Q: The target is a DUF4286 family protein from a Chitinophagaceae bacterium: MIVYNITMQVSWAVHVAWRQWLADEYLPAILATGLFTHYQLVRVMEVDEEEGATYAMQLYSSDIQTFREFRNSHLPGLQNIERNLWGDNVFSFNSLMEVIN

The starting antibody Fv, numbered sequentially along each chain, is: VH: DVQLKQSGSSLVQPSQSLSVTCTVSGFSLTSHYVHWVRQSPGKGLEWLGVILLKRLAGYNAAFISRLSITKDNSKSQVFFKMNSLQARDTAIYYCARPLRPKLPWDPLAYWGQGTSVTVSS VL: DIQVTQTPSSLSASLGGKVTITCKTSQDIYKNLAWYQHKPGKGPRLLIHYASNLEPGIPSRFSGSGSGRDYSFSISNLEPEDIATYYCLQFLIDLTFGGGTKLEIK

The predicted pose of the binder on its target:
Amino acid sequence: MIVYNITMQVSWAVHVAWRQWLADEYLPAILATGLFTHYQLVRVMEVDEEEGATYAMQLYSSDIQTFREFRNSHLPGLQNIERNLWGDNVFSFNSLMEVIN
Amino acid sequence: DVQLKQSGSSLVQPSQSLSVTCTVSGFSLTSHYVHWVRQSPGKGLEWLGVILLKRLAGYNAAFISRLSITKDNSKSQVFFKMNSLQARDTAIYYCARPLRPKLPWDPLAYWGQGTSVTVSS
Amino acid sequence: DIQVTQTPSSLSASLGGKVTITCKTSQDIYKNLAWYQHKPGKGPRLLIHYASNLEPGIPSRFSGSGSGRDYSFSISNLEPEDIATYYCLQFLIDLTFGGGTKLEIK
Repeated sequence: MIVYNITMQVSWAVHVAWRQWLADEYLPAILATGLFTHYQLVRVMEVDEEEGATYAMQLYSSDIQTFREFRNSHLPGLQNIERNLWGDNVFSFNSLMEVIN
Repeated sequence: DVQLKQSGSSLVQPSQSLSVTCTVSGFSLTSHYVHWVRQSPGKGLEWLGVILLKRLAGYNAAFISRLSITKDNSKSQVFFKMNSLQARDTAIYYCARPLRPKLPWDPLAYWGQGTSVTVSS
Repeated sequence: DIQVTQTPSSLSASLGGKVTITCKTSQDIYKNLAWYQHKPGKGPRLLIHYASNLEPGIPSRFSGSGSGRDYSFSISNLEPEDIATYYCLQFLIDLTFGGGTKLEIK
């Protein structure tokens, strides 16, 4: 089981609109690929929130090959939409992890 | 039955604006994206932009300064507006829907009938 | 931007013959390529998606193949109704059409 974690730092200026877009468009598009079995969306607590909020989206893929299909065939277009809509108001970074237990 | 119906042909003076309405049926604008494409005599098919499931839009960089795509989900209508038209903008303008729901980048499977736009010299 | 180079720009072929059209992309698009038929007075018609998947109702004499940066489209047993302009479309990042191929049957 593979976990693709996306951490997103979102400025307060766009926070409401970004939350709506994430729920209504971004996450549905990711899930419509059929390449993830489940997900968690969490808000990161006990961090500096003066500039905005921090969220993490954890996407669970059955194996590394399934994740690589998402990364190669879907992620570039999704990141392009995100960058065009939000620019410097959203900063993201990600990690790829394996479930140990 | 999926249909996209566009407003009719336009004759436009140079530097004026074009407005085209695409009225959709057989699907919801809350579940499917709508794209705009034009076909010009010299360039063939050219992607212009997409209206997202809410009210945000994505645009081809070459057109972003003069293009506005909006919609009304309750009326099943998408509105295309392009400003500052010149002779090179003479084309047939299409609205089109991707094959699958919820995917913004997917092959365009359902097309409007086209709106012929002529920019007079 | 992903550049799409479609060749040839025009073709002339005989009834019952076979033609092949090529699209090359500036980067790997992982089979995110579609083929369209466009006739005057109508919207483009989707023939093939994901490089090789024939759409419902499209005759089996149409075919597509390829991967990476190199894709091919073929029509066998050419019929008069195949007179059209054909386009490829990359749909990995934005949408980019190839330049088109005008097909004539002599």

A: All structures and changes in binding here are computed, not measured.

Q: If the light-chain mutation L:D94N were the only difference from the start, would predicted binding remain the same?

A: No, it would increase. Both side chains hydrogen-bond to the target's N80, so the contacts don't explain the gain. Perhaps a neutral amide is easier to withdraw from water than a carboxylate. This variant becomes the running best.

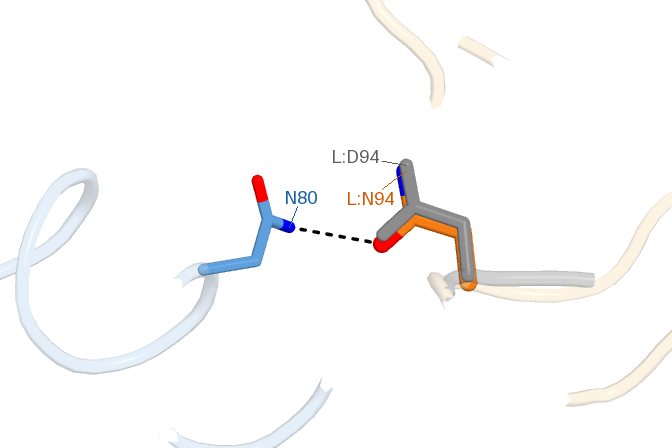
L:D94N beside N80, with the old side chain gray, the new one orange and the target blue. Each close-up shows one of several predicted models, with close polar atoms joined by dashes; the discussion ignores those that don't recur across predictions.

Q: Up, down, or flat: predicted binding after the heavy- and light-chain pair H:P104G/L:Y30I?

A: Far down. H:P104 rests against the target's I81 and L:Y30 against its N72, but the variant cannot be placed reliably. Glycine may loosen CDR-H3, and isoleucine removes an aromatic face, though the two effects can't be separated.

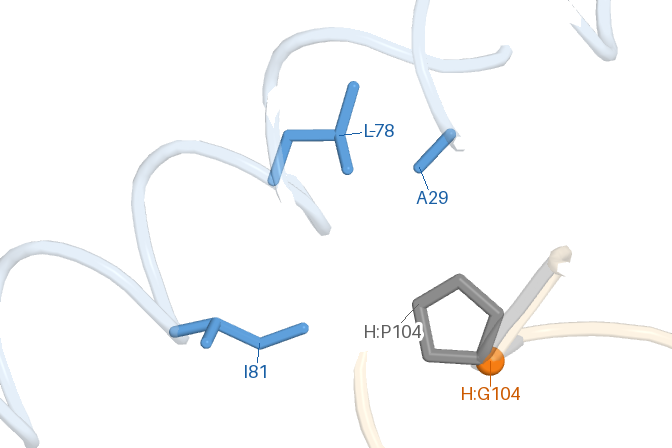
H:P104G laid onto the earlier pose, near target A29, L78 and I81.

Q: Is H:L52K something I'd regret ordering, binding-wise?

A: Probably; predicted binding gets much worse. The CDR-H2 leucine lies against the target's L85, and with lysine no dependable pose emerges. A charge is probably costly beside that hydrophobic surface.

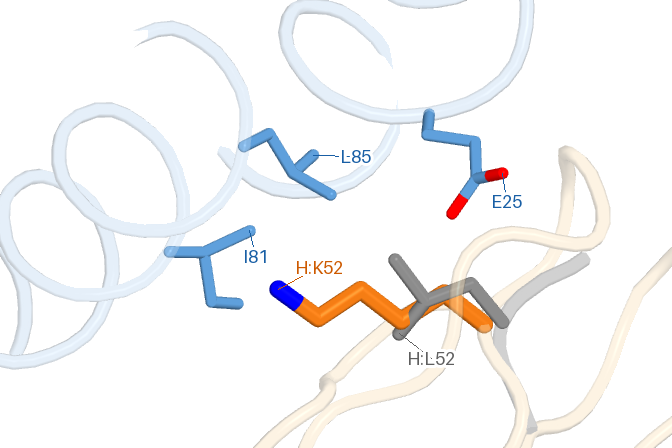
H:L52K overlaid on the earlier pose, with target E25, I81 and L85.

Q: If H:L53K were the only difference from the running best, would binding remain the same?

A: No, it is predicted to fall steeply. H:L53 packs against the target's E25 and hydrogen-bonds to it through the backbone. Lysine might seem a natural partner for glutamate, yet the binding mode becomes uncertain, suggesting that leucine's fit matters more than charge pairing.

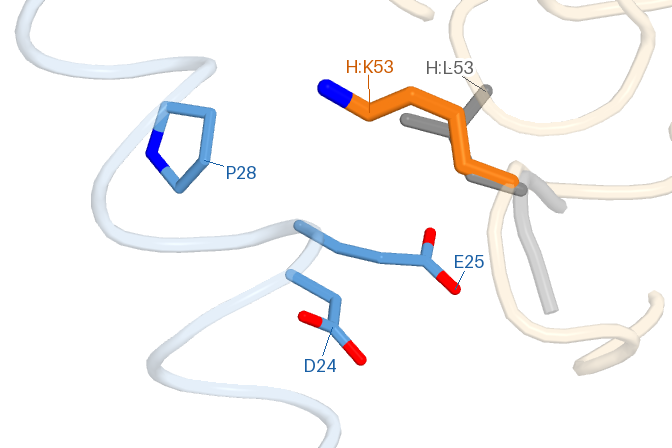
H:L53K overlaid on the earlier pose, with target D24, E25 and P28.

Q: Up, down, or flat after H:Y33R?

A: Sharply down, in the prediction. In CDR-H1, tyrosine's hydrogen bond to target E25 becomes a salt bridge. CDR-H3 contacts also change: H:K102 moves from target P28 to A32, H:L103 loses A32, and H:P104 gains target L78. The ion pair may not repay that rearrangement.

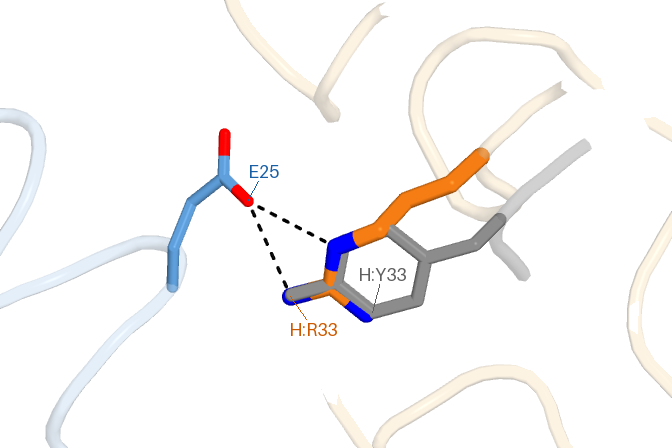
H:Y33R next to target E25.

Q: Would I regret ordering H:G58D?

A: No, it improves predicted binding. Glycine makes no consistent contact, whereas aspartate reaches from CDR-H2 to hydrogen-bond with target N84, and H:P104 picks up target L78. A side chain here seems to use otherwise empty space. The mutation joins the running best.

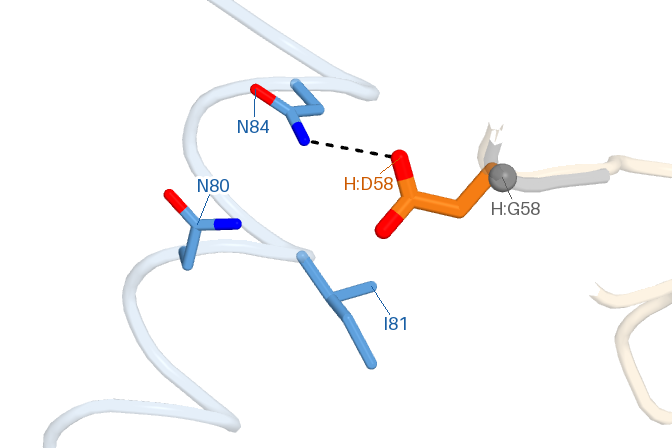
H:G58D with target N80, I81 and N84.

Q: With H:D58V/H:K102G, would binding remain the same?

A: No, it is expected to increase, and both mutations are carried forward. Valine trades the hydrogen bond for packing against target I81 and N84, which plausibly suits this partly nonpolar helix face. H:G102 gives up lysine's contact with target P28 and only grazes A29 and A32.

Elsewhere, H:L103 gains target T33, and H:K54 gains packing against target E25 but loses its salt bridge to D24. H:Y33 loses its bond to E25, and H:L52 eases off target L85. Neither mutation can be credited alone.

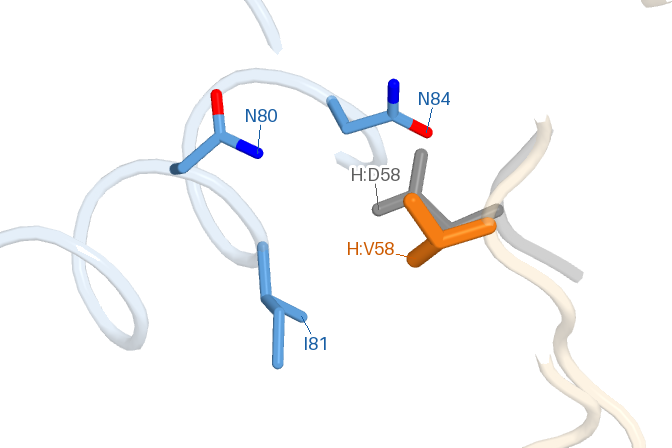
H:D58V with target N80, I81 and N84.

Q: Up, down, or flat: modelled binding after H:L52E?

A: Down by a lot. Leucine now only brushes target E25, I81 and L85, yet glutamate leaves no trustworthy pose. Repulsion from E25 could contribute, but since lysine also fares badly, the simpler inference is that this position tolerates charge poorly.

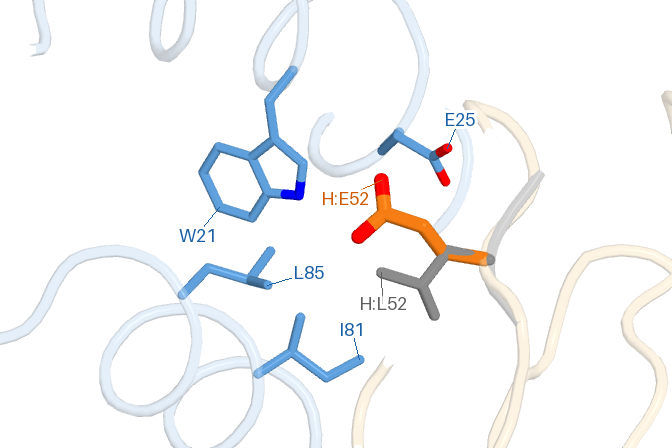
H:L52E laid onto the earlier pose, among target W21, E25, I81 and L85.

Q: Is H:L56W an order I'd regret?

A: No, predicted binding improves, making this the running best. Leucine packs only against target L85, while tryptophan spans Q20, W21, E25, L85 and W86. Its broad ring appears to bridge two helical stretches.

Its neighbours adjust too. H:R55 hydrogen-bonds to target Q20, H:K54 regains its salt bridge to target D24, and packing against E25 passes from H:L53 and H:K54 to H:L52.

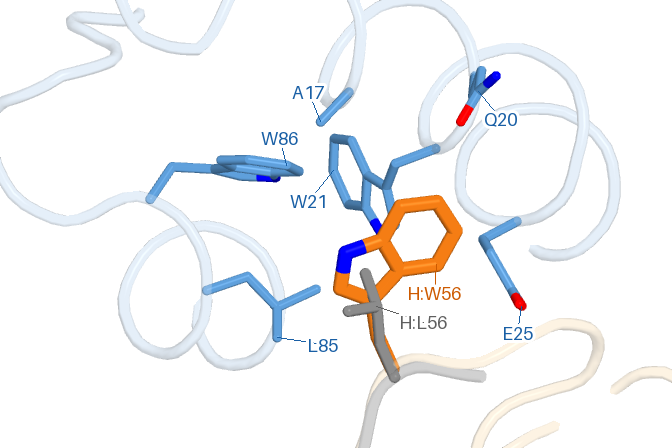
H:L56W among target A17, Q20, W21, E25, L85 and W86.

Q: If H:W56G were the only change, would binding remain the same?

A: No, the prediction is a decrease. Of tryptophan's contacts, only a faint one with target L85 survives, and the H:K54 salt bridge and H:R55 hydrogen bond disappear. H:Y33 bonds to target E25 again and H:L52 shifts from E25 to I81 and L85, apparently too little to replace the ring.

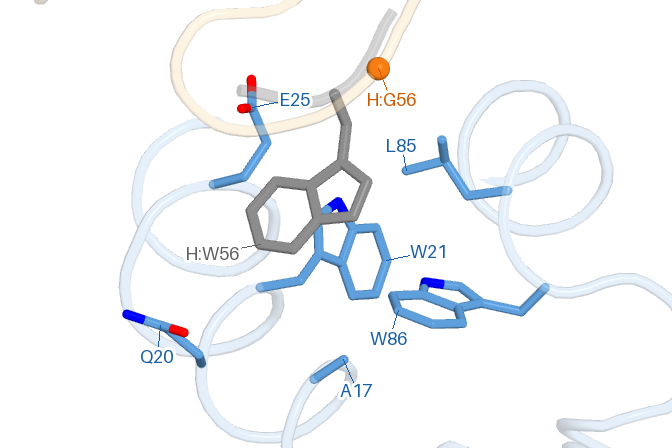
H:W56G among target A17, Q20, W21, E25, L85 and W86.

Q: Up, down, or flat after L:L92H?

A: Flat, as modelled, so leucine stays. In CDR-L3 it sits against target S73 and P76, with a backbone-to-backbone hydrogen bond to G77. Histidine keeps P76 and that bond, and swaps S73 packing for a hydrogen bond to the backbone of target N72. L:N32 now bonds to the S73 backbone instead, while H:K54 loses its salt bridge and H:W56 loses target W86. Gains and losses may cancel.

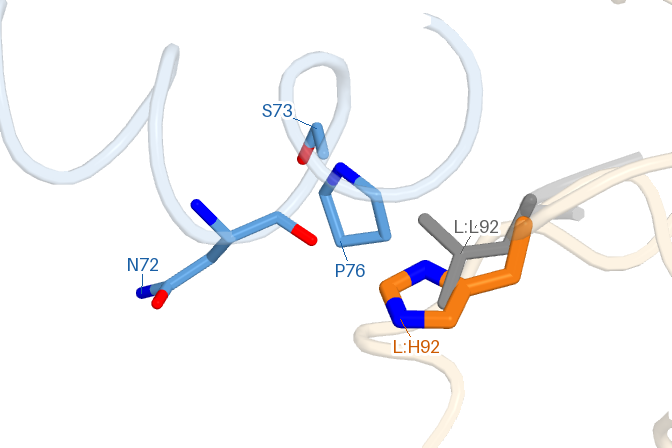
L:L92H beside target N72, S73 and P76.

Q: Would I regret ordering H:L53Y?

A: Probably; predicted binding gets far worse. Leucine's backbone bond to target E25 goes, tyrosine finds no stable partner, and the pose shifts. H:L52, H:R55 and H:W56 lose target E25, Q20 and W86, respectively. With lysine also unfavorable here, leucine may help shape or seat the loop.

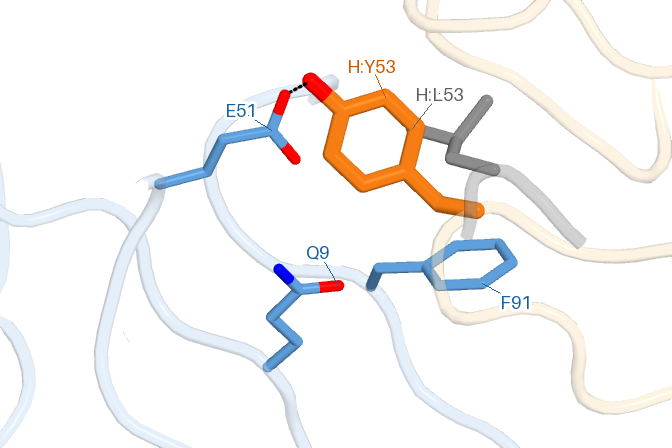
H:L53Y with the old binder laid onto the new pose, near target Q9, E51 and F91.

Q: With H:R55L/H:A57K, would predicted binding remain the same?

A: No, it would decrease. Leucine loses arginine's hydrogen bond to target Q20 and finds no lasting replacement. H:A57 skims target L85, and lysine merely skims N84 as well. The H:K54 salt bridge also goes. Either mutation could be responsible.

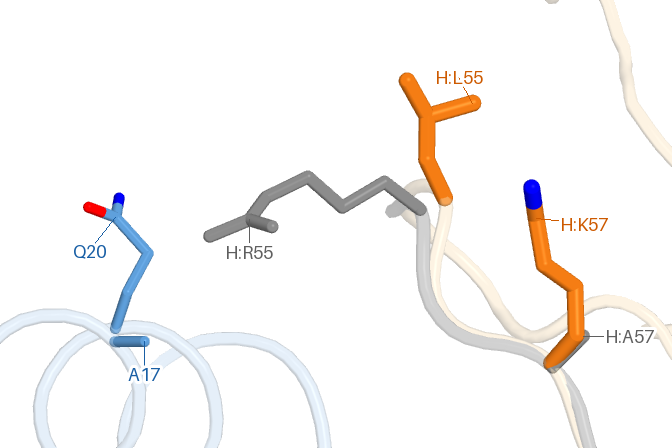
H:R55L/H:A57K with target A17 and Q20.

Q: Up, down, or flat: computed binding after H:R55L/H:Y59W?

A: Down. The bond to target Q20 and the H:K54 salt bridge vanish again, with H:L55 just grazing target E25. Tryptophan loses tyrosine's slight contact with target N84. The shared H:R55L is a reasonable suspect, but no variant isolates it.

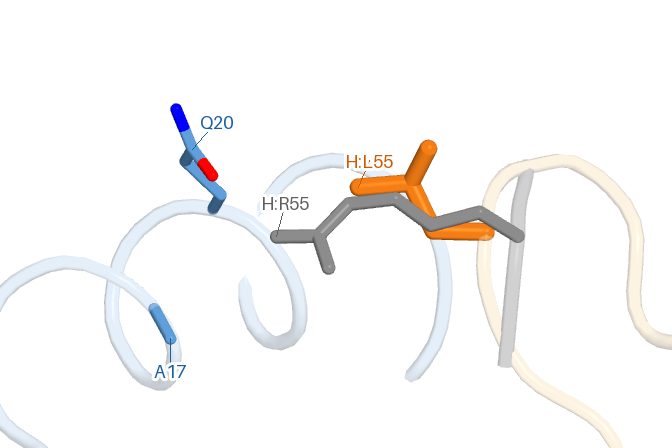
H:R55L with target A17 and Q20.

Q: Is L:Y30H something I'd regret ordering?

A: Not really; predicted binding is about unchanged, and tyrosine stays. Either ring lies against target N72 from CDR-L1, so a smaller flat side chain seems sufficient. The H:K54 salt bridge and H:W56's contact with target W86 drop out at no evident cost.

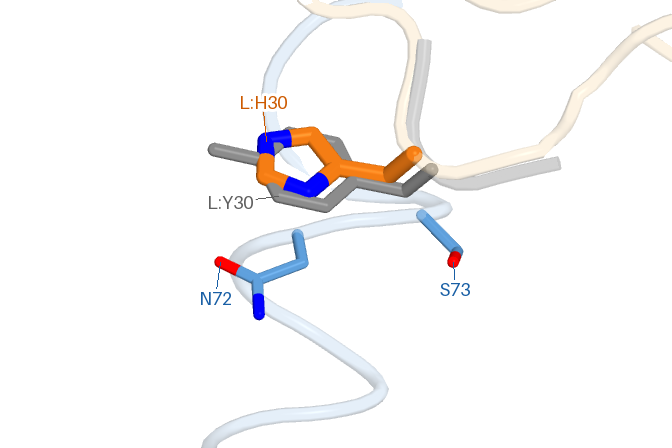
L:Y30H beside target N72 and S73.

Q: If H:W105L were the only difference, would binding remain the same?

A: Yes, roughly, in the prediction, so the running best stands. This CDR-H3 tryptophan covers target G77 and I81 and hydrogen-bonds to the G77 backbone. Leucine keeps only the G77 packing. H:P104 gains target A29, while the H:K54 salt bridge and L:N94's bond to target N80 are lost. The contacts don't explain why this costs so little.

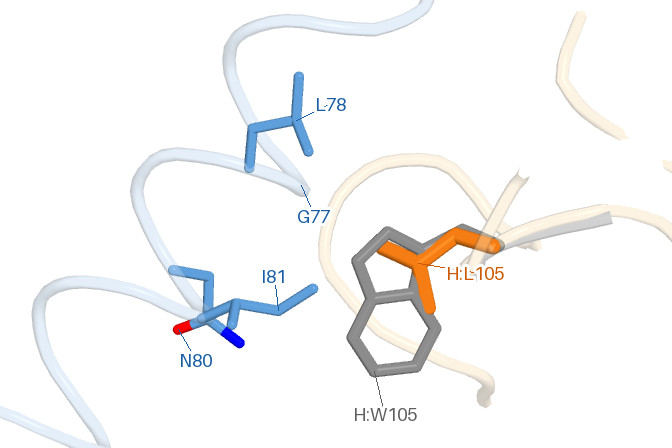
H:W105L with target G77, L78, N80 and I81.

Q: Up, down, or flat: expected binding after L:L92I?

A: Flat, and it isn't kept. Isoleucine retains target S73 and the backbone bond to G77 but lets go of P76, while H:W56 loses target W86. That packing looks dispensable.

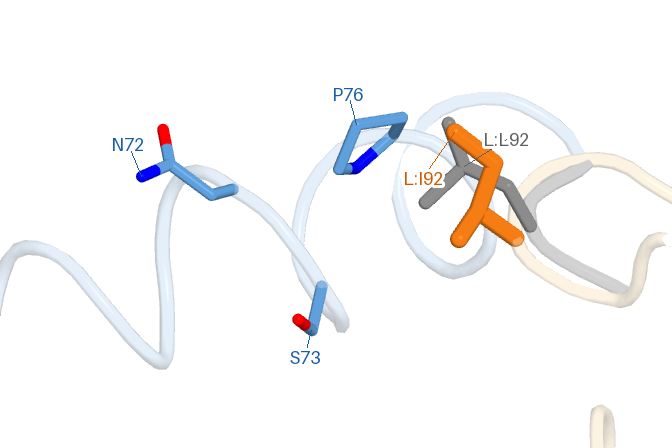
L:L92I beside target N72, S73 and P76.

Q: Would I regret ordering L:L92F?

A: Not really; modelled binding hardly moves, so leucine remains. Phenylalanine exchanges target S73 for N72, keeping P76 and the G77 bond. L:N32 switches its hydrogen bond from S73 to the N72 backbone, H:L52 gains target I81, and the H:K54 salt bridge and H:W56's contact with target W86 lapse. Every residue tried at L:92 preserves the backbone bond, which may explain the tolerance.

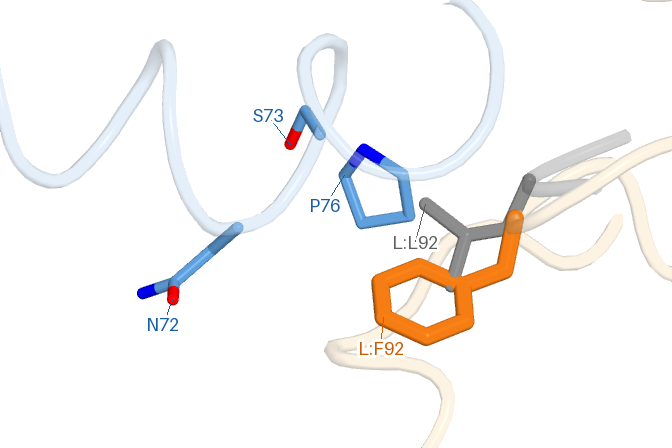
L:L92F beside target N72, S73 and P76.

Q: Which design is best overall?

A: The one carrying H:L56W/H:G58V/H:K102G/L:D94N, which has a confidently modelled interface and is predicted to bind far better than the start: VH: DVQLKQSGSSLVQPSQSLSVTCTVSGFSLTSHYVHWVRQSPGKGLEWLGVILLKRWAVYNAAFISRLSITKDNSKSQVFFKMNSLQARDTAIYYCARPLRPGLPWDPLAYWGQGTSVTVSS VL: DIQVTQTPSSLSASLGGKVTITCKTSQDIYKNLAWYQHKPGKGPRLLIHYASNLEPGIPSRFSGSGSGRDYSFSISNLEPEDIATYYCLQFLINLTFGGGTKLEIK

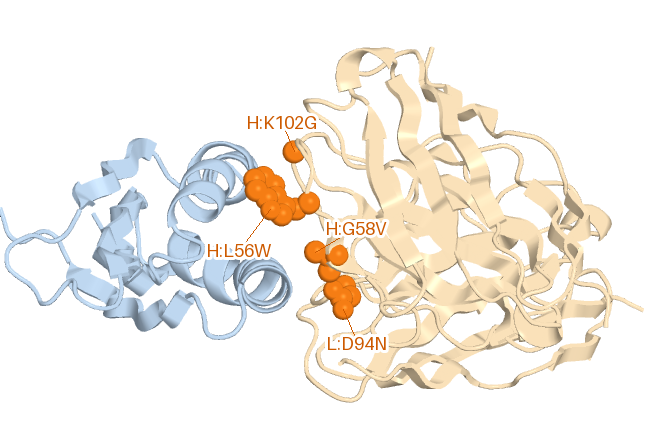
The whole final complex, target pale blue and binder pale orange, with side chains that differ from the start as orange spheres.

Q: What does this target want from a binder?

A: The predictions favor a CDR-H2 fitted closely to the target's helices: a large aromatic at H:56 spanning target W21 and L85, and leucines at H:52 and H:53 beside target E25. They favor a side chain at H:58 that reaches target N84, best as valine paired with H:G102, and probably arginine at H:55 for target Q20. The H:K54 salt bridge appears optional.

H:L103 and H:P104 add nonpolar packing against target A32, T33 and I81, and neutral asparagine is preferred to aspartate at L:94, facing target N80. L:30, L:92 and H:105 accept the single replacements tried, without gain.

The predictions argue against charge at H:52, lysine or tyrosine at H:53, glycine at H:56, arginine at H:33 and the H:P104G/L:Y30I pair. A nearby acidic residue on the target is not reason enough to add a positive charge.